What makes a small protein grip an NAD(P)H-binding protein?

The target is an NAD(P)H-binding protein from Actinomycetes, and the sequence shown may be just one domain of it. Proteins of this kind hold a nicotinamide cofactor.

Target sequence: MTESPTYLVTGAGGGTAGMSPQVVTRLLDRGEKVRAMVHRDDARADALRAQGAEVIAGDLTNPVDVFAAMSGVTRMFFNMSVSPDYLQATTVVCVAAEELGGLDVLVNMSQMTVSQMTATSTAESKHQRLHWLAERVINWSGVPAVHIRPTVLLENPLFGMLAARSIRETGQLSLP

The site combines a strand running from A145 to T151, a helix that includes M19, V23, R26 and R30, and a patch around D104 and V105. It is greasy in places, but arginines stand around it: R26, R30, R75, R149 and R168.

The binder is a minibinder of 63 residues.

Starting binder: SRRIVVRELDDSRYRVYLVDDGVETEIAEIELASSRPSNRDRIFEAALIVLRSLFDDVEVVRS

Predicted starting complex, target first:
């Protein structure tokens, strides 16, 4: 039976407040099969293994590492620190998705300002422009994908955690 | 009552709101990349799983 999805979560080596580690924890809590990709095989990787994740260390710009991480994966959460390497990583991921096949969906963590940008707009930051370009690469590749474009409330893990905690405890959004 | 509400705008776009005492605040937008119509439900399900990995109470409202 090939019915059970296998999830790949990138950027999983971030701090405990990071979005990717939270995604790993919640998917595992739901009983899903999770592979976490981290940059280094360290104590954070061991913590993910202790939660039940398969952990693979690697570089998202290295095709050998990306093909290994994406092998057998049917659903992928792509999250990465934005830098010039982001476009290379995005392109490598898209090539791997095409050549390996079998990916039902690539969930791309993008950014809200992309919806207001054009190919030649100039009001945005360099990091926001990289998100715009990465969306275009993903779209051109034809991979089944969804772009999630959070506002600052969702993008800042500490800010998002404080907002969510405040809502649970007081019933109101209250921020320091 | 506090919750996350995902509202469908059209076949490929959704807005994500934090709802607090009837006040909706947009916190994200979701866009499905071009894909065959038969894939859209699967793609949206994956996005929804990510949202539910971040928040406990997520409701989807379709128009």
């Amino acid at each position: 039976m090939t019915e059970s999805p296998t999830y790949l979560v990138t950027g999983a080596g971030g701090g405990t407040a990071g979005m990717s580690p939270q995604v790993v924890t919640r998917l595992l809590d739901r009983g899903e099969k999770v592979r976490a990709m981290v940059h280094r095989d360290d104590a954070r990787a061991d913590a993910l293994r202790a939660q039940g994740a398969e952990v693979i260390a690697g570089d998202l710009t290295n095709p050998v590492d990306v093909f290994a991480a994406m092998s057998g994966v049917t659903r992928m959460f792509f999250n990465m620190s934005v830098s010039p390497d982001y476009l290379q990583a995005t392109t490598v991921v898209c090539v791997a998705a095409e050549e390996l096949g079998g990916l039902d969906v690539l969930v791309n963590m993008s950014q809200m300002t992309v919806s207001q940008m054009t190919a030649t707009s100039t009001a945005e930051s360099k990091h926001q422009r990289l998100h715009w370009l990465a969306e275009r690469v993903i779209n051109w590749s034809g991979v089944p994908a969804v772009h999630i474009r959070p506002t600052v409330l969702l993008e800042n893990p500490l800010f998002g955690m404080l907002a969510a905690r405040s809502i649970r405890e007081t019933g109101q959004l209250s921020l320091p | 009552s506090r919750r996350i509400v995902v509202r469908e705008l059209d076949d490929s776009r959704y807005r994500v709101y934090l709802v607090d005492d009837g006040v909706e605040t947009e916190i994200a937008e979701i866009e499905l990349a071009s894909s065959r119509p038969s894939n859209r439900d699967r793609i949206f399900e994956a996005a929804l799983i990510v949202l539910r990995s971040l928040f406990d109470d997520v409701e989807v409202v379709r128009s």

Its third strand lies along the target's A145 to T151 strand, where I27, E29, E31 and A33 form backbone hydrogen bonds with T151, R149, H147 and A145. Its first helix sets I43, A46, A47 and V50 against target residues such as V105, V146 and I148, while S53 and L54 reach the target's helix. These are computer predictions throughout: the structures and the outcomes both come from a model's judgement of the interface, and nothing has been measured. Each design is compared with the incumbent, meaning the best design so far.

Q: Begin on the binder's strand. I27 makes two backbone hydrogen bonds with the target's T151. The change is I27P. What does proline do here?

A: The modelled interface deteriorates badly, and the model no longer places the binder with any confidence. Proline tends to interrupt the backbone pairing of strands, which is probably the trouble. The starting design remains the incumbent.

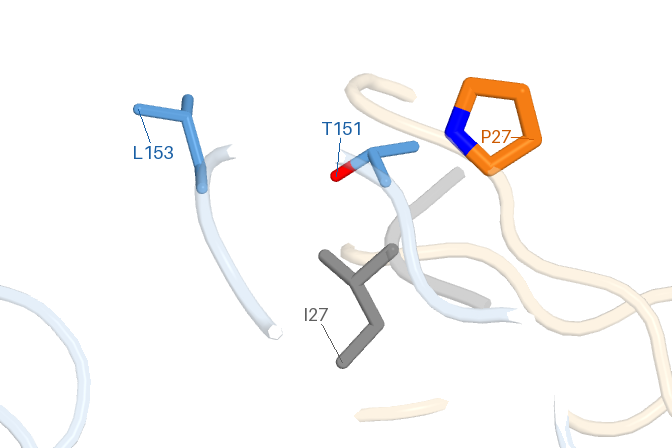
The change I27P in close-up, with the old side chain gray, the new one orange, and the target's T151 and L153 blue. The close-ups each come from a single predicted structure, whose polar contacts are dashed; some don't hold up in repeat predictions, and the text doesn't count them.

Q: One residue earlier, E26 rests against the target's M112. The change is E26F. Does an aromatic ring serve better than an acid?

A: Predicted affinity is essentially unchanged. F26 still touches M112 and adds T151, but elsewhere E29 loses a hydrogen bond to S115 and R42 loses its salt bridge with D104. Gains and losses may simply offset each other. The incumbent stays.

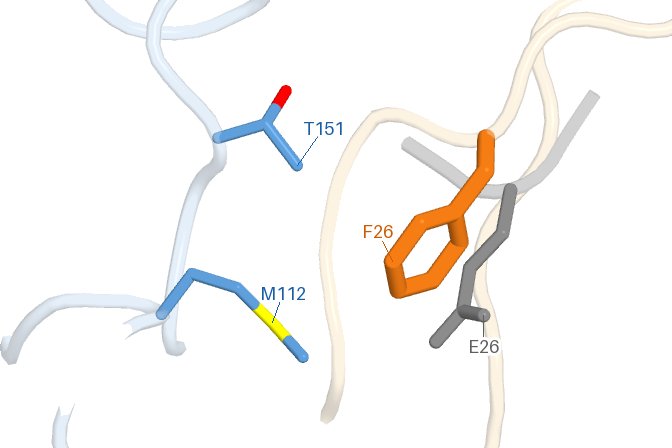
The change E26F beside the target's M112 and T151.

Q: I30 makes only slight contact with the target's V146, H147 and I148. The change is I30M. Is a longer, more flexible side chain of any use?

A: The design is predicted to bind about as tightly as before. M30 does settle against I148, while A28 loses its contact with P150. Both side chains are hydrophobic, so a small effect is unsurprising. The incumbent is kept.

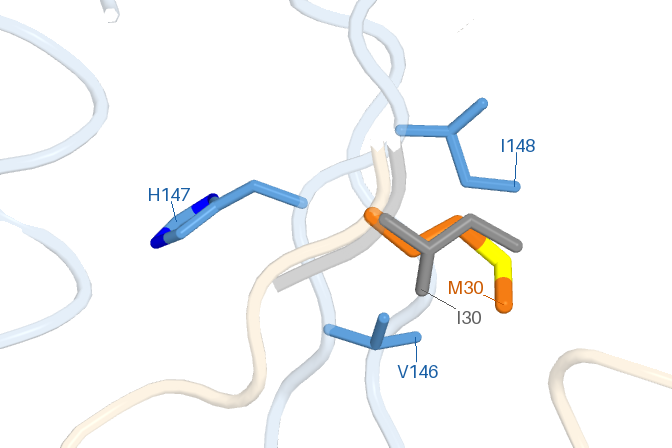
The change I30M beside the target's V146, H147 and I148.

Q: Back to I27 and its backbone bonds to T151. The change is I27H. If the backbone can still pair, does the side chain matter?

A: It seems to, because the modelled interface deteriorates, though less than with proline. H27 keeps both bonds to T151, so they cannot explain the drop. Histidine is more polar than isoleucine, which may suit this position less. The incumbent is unchanged.

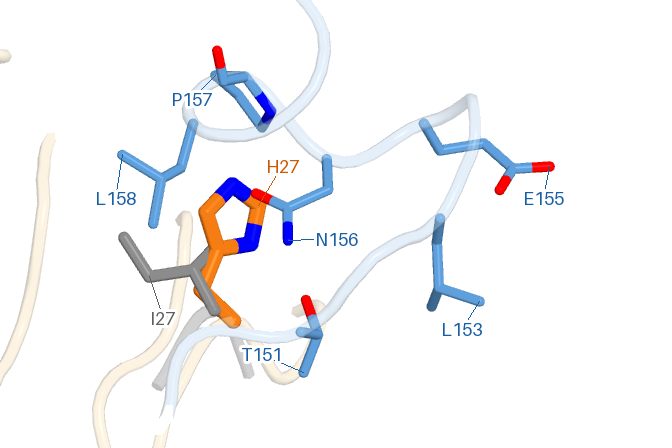
The change I27H, with the target's T151, L153, E155, N156, P157 and L158 drawn.

Q: At the end of the strand, A33 shares a backbone hydrogen bond with the target's A145 and packs against it. The change is A33P. Can proline take over?

A: This design is predicted to bind more weakly. P33 touches N139 and H147 instead, and the hydrogen bond with A145 is gone. Losing that bond is a likely reason. The incumbent holds.

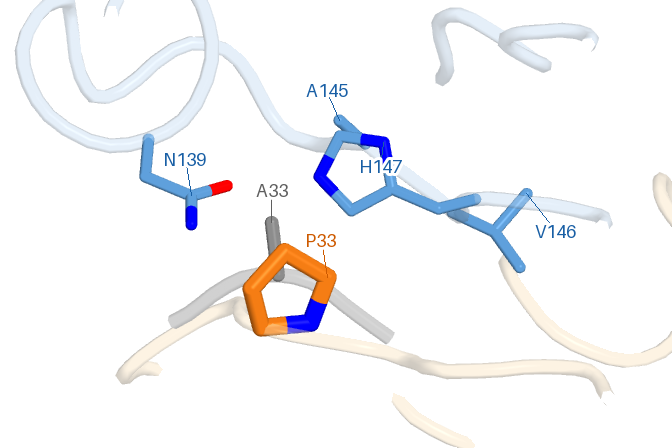
The change A33P beside the target's N139, A145, V146 and H147.

Q: Now the binder's helix, where I49 packs on the target's Y7. The change is I49E. What happens when a greasy residue becomes an acid?

A: The modelled interface improves, and this design becomes the incumbent. The contacts do not readily explain it: E49 gives up Y7 and sits near the target's E32, which has the same charge. Perhaps the positive charges of R30 and R75 in this neighbourhood make an acid welcome.

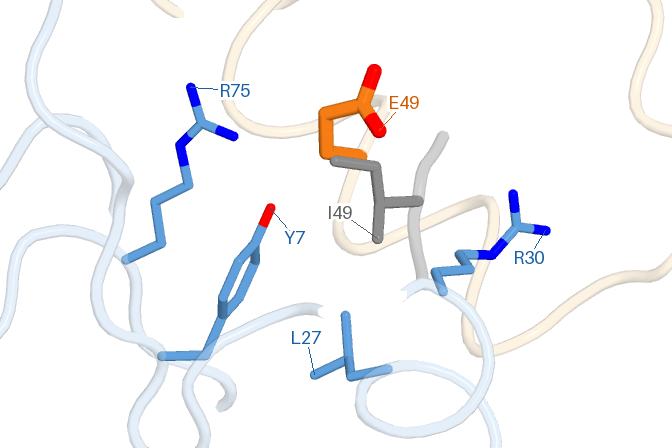
The change I49E, with the target's Y7, L27, R30 and R75 drawn.

Q: With E49 in place, look at A47, which packs on the target's V105 and V146. The change is A47M. Does a bigger hydrophobic residue fill the site better?

A: Predicted affinity is lower. M47 keeps V146 but loses V105, V50 loses F77, and E29 loses its salt bridge with R149, even though E49 now pairs with R75. The larger side chain may be crowding its neighbours. The incumbent stays as it was.

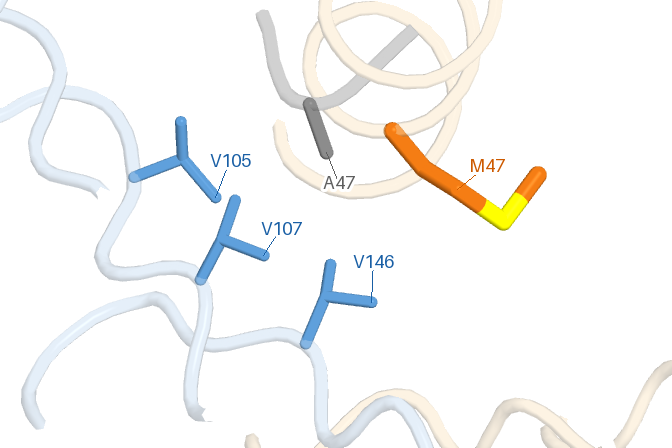
The change A47M beside the target's V105, V107 and V146.

Q: Return to A33, with its backbone bond to the target's A145. The change is A33M. Is a long side chain accepted if that bond survives?

A: The bond does survive, yet the modelled interface deteriorates. M33 reaches N139, A145 and H147, while E31 no longer packs on R149. Size is the plausible objection. The incumbent carries on.

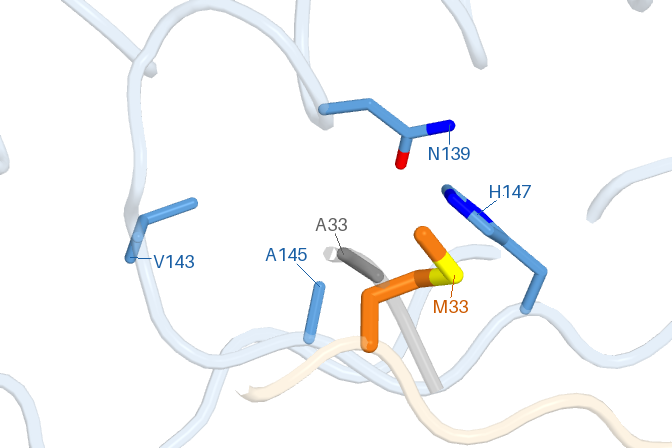
The change A33M beside the target's N139, V143, A145 and H147.

Q: Past the helix, D56 forms a salt bridge with the target's R26. The change is D56P. What is that charge worth?

A: Less than one might expect, since this design is predicted to bind more tightly and becomes the incumbent. P56 still packs on R26 without the salt bridge, and R42 gains a hydrogen bond to the backbone of D104. Proline's rigidity may help hold this loop, but the contacts do not settle the matter.

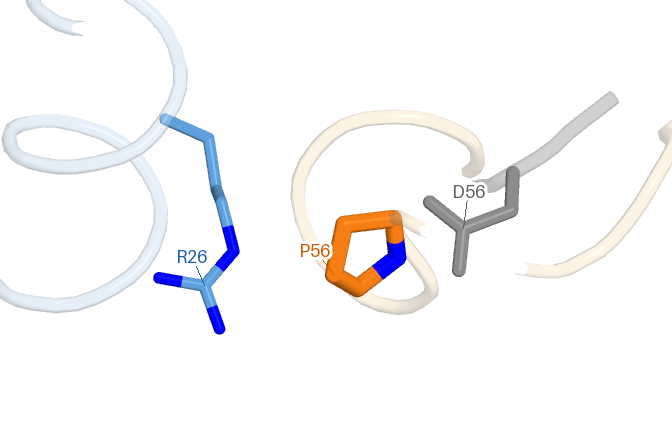
The change D56P beside the target's R26.

Q: L54 sits against the target's M19 and Q22. The change is L54Y. Does a ring with a hydroxyl add anything?

A: It adds contacts, but predicted affinity falls. Y54 packs on M19, L154 and P157 and makes a hydrogen bond to the backbone of L154, while losing Q22. Tyrosine is bulkier and more polar than leucine, and one or both may count against it. The incumbent remains.

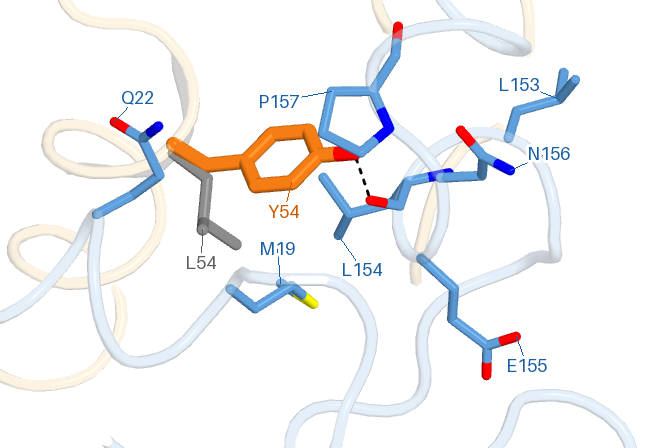
The change L54Y, with the target's M19, Q22, L153, L154, E155, N156 and P157 drawn.

Q: E26 still rests on the target's M112. The change this time is E26Y. Does tyrosine behave as phenylalanine did?

A: No: the modelled interface deteriorates. Y26 touches M112 and nothing else, the whole binder shifts in its predicted position, and R42 loses its hydrogen bond to the backbone of D104. Why one hydroxyl group should matter so much is not clear from the contacts. The incumbent is retained.

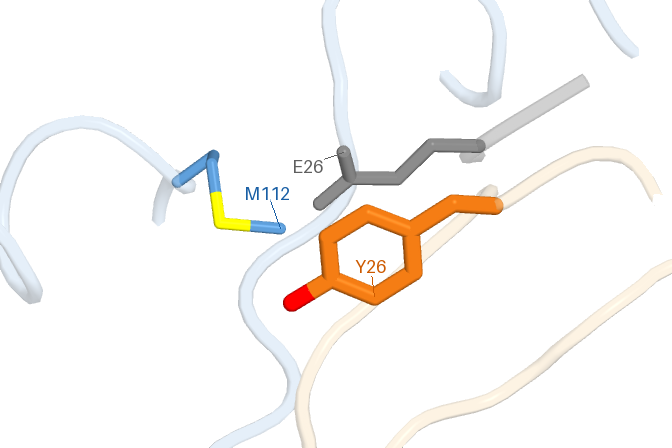
The change E26Y beside the target's M112.

Q: On the helix, S53 packs on the target's V23 and R26. The change is S53L. What does a larger, greasier side chain do?

A: Predicted affinity is higher, and the design takes over as the incumbent. L53 packs on R26, L27 and R30, and its backbone makes a hydrogen bond to R26. Leucine offers more hydrophobic surface than serine, which probably helps beside L27.

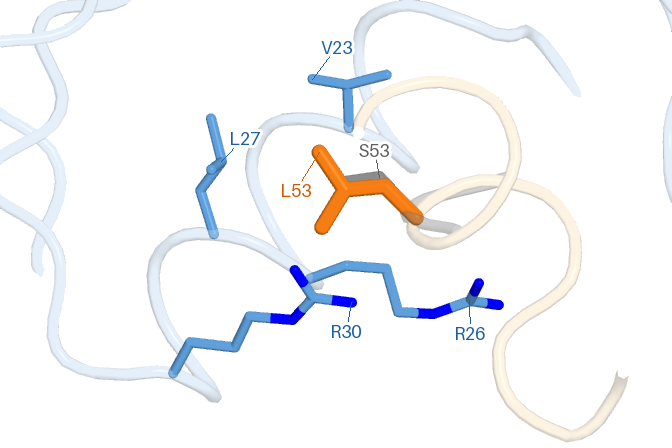
The change S53L beside the target's V23, R26, L27 and R30.

Q: A33 once more, still bonded to the target's A145 and now packing on H147 too. The change is A33L. Does a branched hydrophobic residue fit?

A: The design is predicted to bind far more weakly. L33 keeps the backbone bond and touches N139, but E29 and E31 lose packing on R149 and H147, and N39 loses P144. A side chain too large for the space would account for this. The incumbent stands.

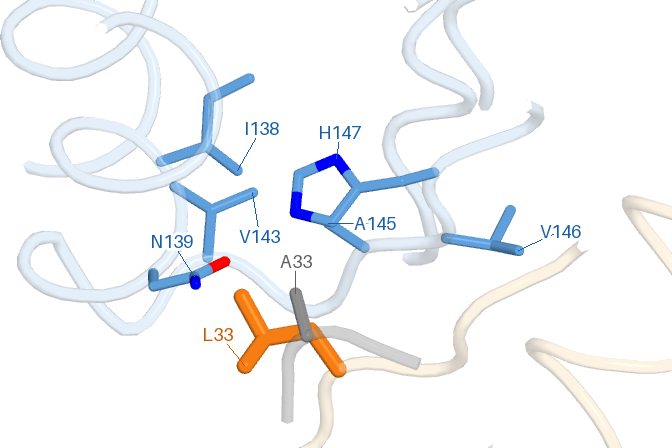
The change A33L, with the target's I138, N139, V143, A145, V146 and H147 drawn.

Q: E26 and its contact with the target's M112 come round again. The change is E26F, now alongside E49, P56 and L53. Does the new setting alter the answer?

A: Hardly at all: the modelled interface is level with the incumbent's. F26 again packs on M112 and T151, and F55 gains P157. The extra contacts bring no clear predicted benefit, so the incumbent is left alone.

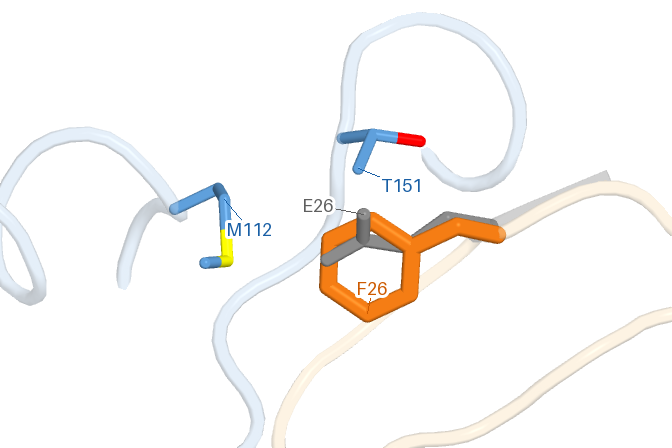
The change E26F, in the later setting, beside the target's M112 and T151.

Q: L53 packs on the target's R26, L27 and R30. The change is L53W. If leucine suits the position, does tryptophan suit it more?

A: Predicted affinity drops. W53 keeps all those contacts and the backbone bond to R26, and adds V23, so the contact list does not show the cost. Tryptophan's bulk is one possible cause. The incumbent keeps L53.

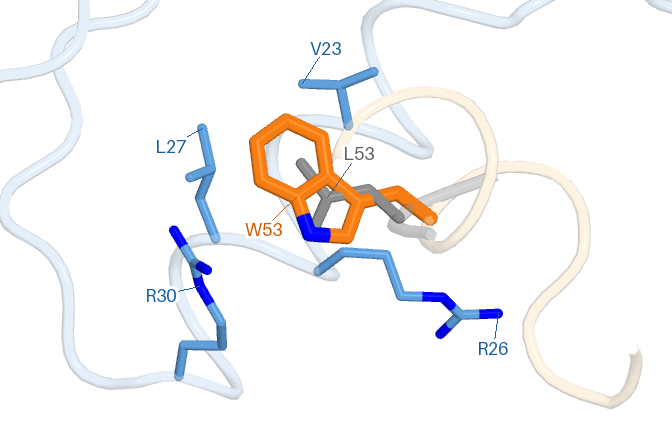
The change L53W beside the target's V23, R26, L27 and R30.

Q: I43 packs on the target's V105, P144 and A145. The change is I43Q. Can a polar side chain stand in?

A: It is predicted to bind about equally well. Q43 loses V105 but makes a hydrogen bond to the backbone of A145, and D20 loses its salt bridge with R168. One kind of contact seems to replace another. The incumbent is not displaced.

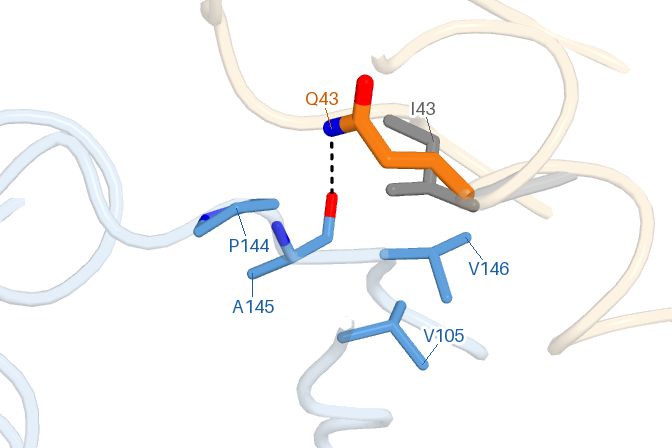
The change I43Q beside the target's V105, P144, A145 and V146.

The best design overall is therefore the starting binder with I49E, D56P and S53L, and its modelled interface is far better than the original's.

Final binder: SRRIVVRELDDSRYRVYLVDDGVETEIAEIELASSRPSNRDRIFEAALEVLRLLFPDVEVVRS

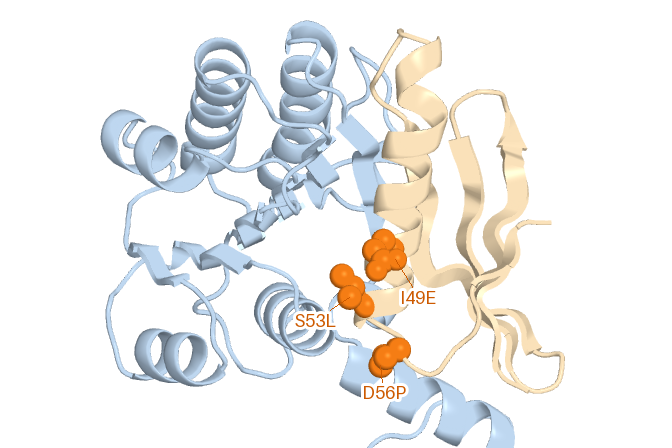
The whole final complex, with the target pale blue, the binder pale orange, and the changed side chains at 49, 53 and 56 as orange spheres.

What, then, does this target want from a binder? The predictions favor a strand paired with the target's A145 to T151. Position 27 should stay isoleucine, since proline and histidine both do worse, and position 33 should stay alanine, since proline, methionine and leucine all do. Binder residues E29 and E31 form salt bridges with R149, though neither was varied.

On the helix, the predictions favor a small residue at 47 and leucine at 54, each judged against a single alternative. Position 53 prefers leucine to both serine and tryptophan: hydrophobic, but not too large. Position 49 favors glutamate over isoleucine, and in the final model it forms a salt bridge with the target's R30. Position 56 favors proline over aspartate, for reasons that remain open.

Some positions are forgiving. Isoleucine and methionine score alike at 30, as do isoleucine and glutamine at 43, and glutamate and phenylalanine at 26, where tyrosine is best avoided. The broader caution is that added bulk or extra contacts do not guarantee tighter predicted binding.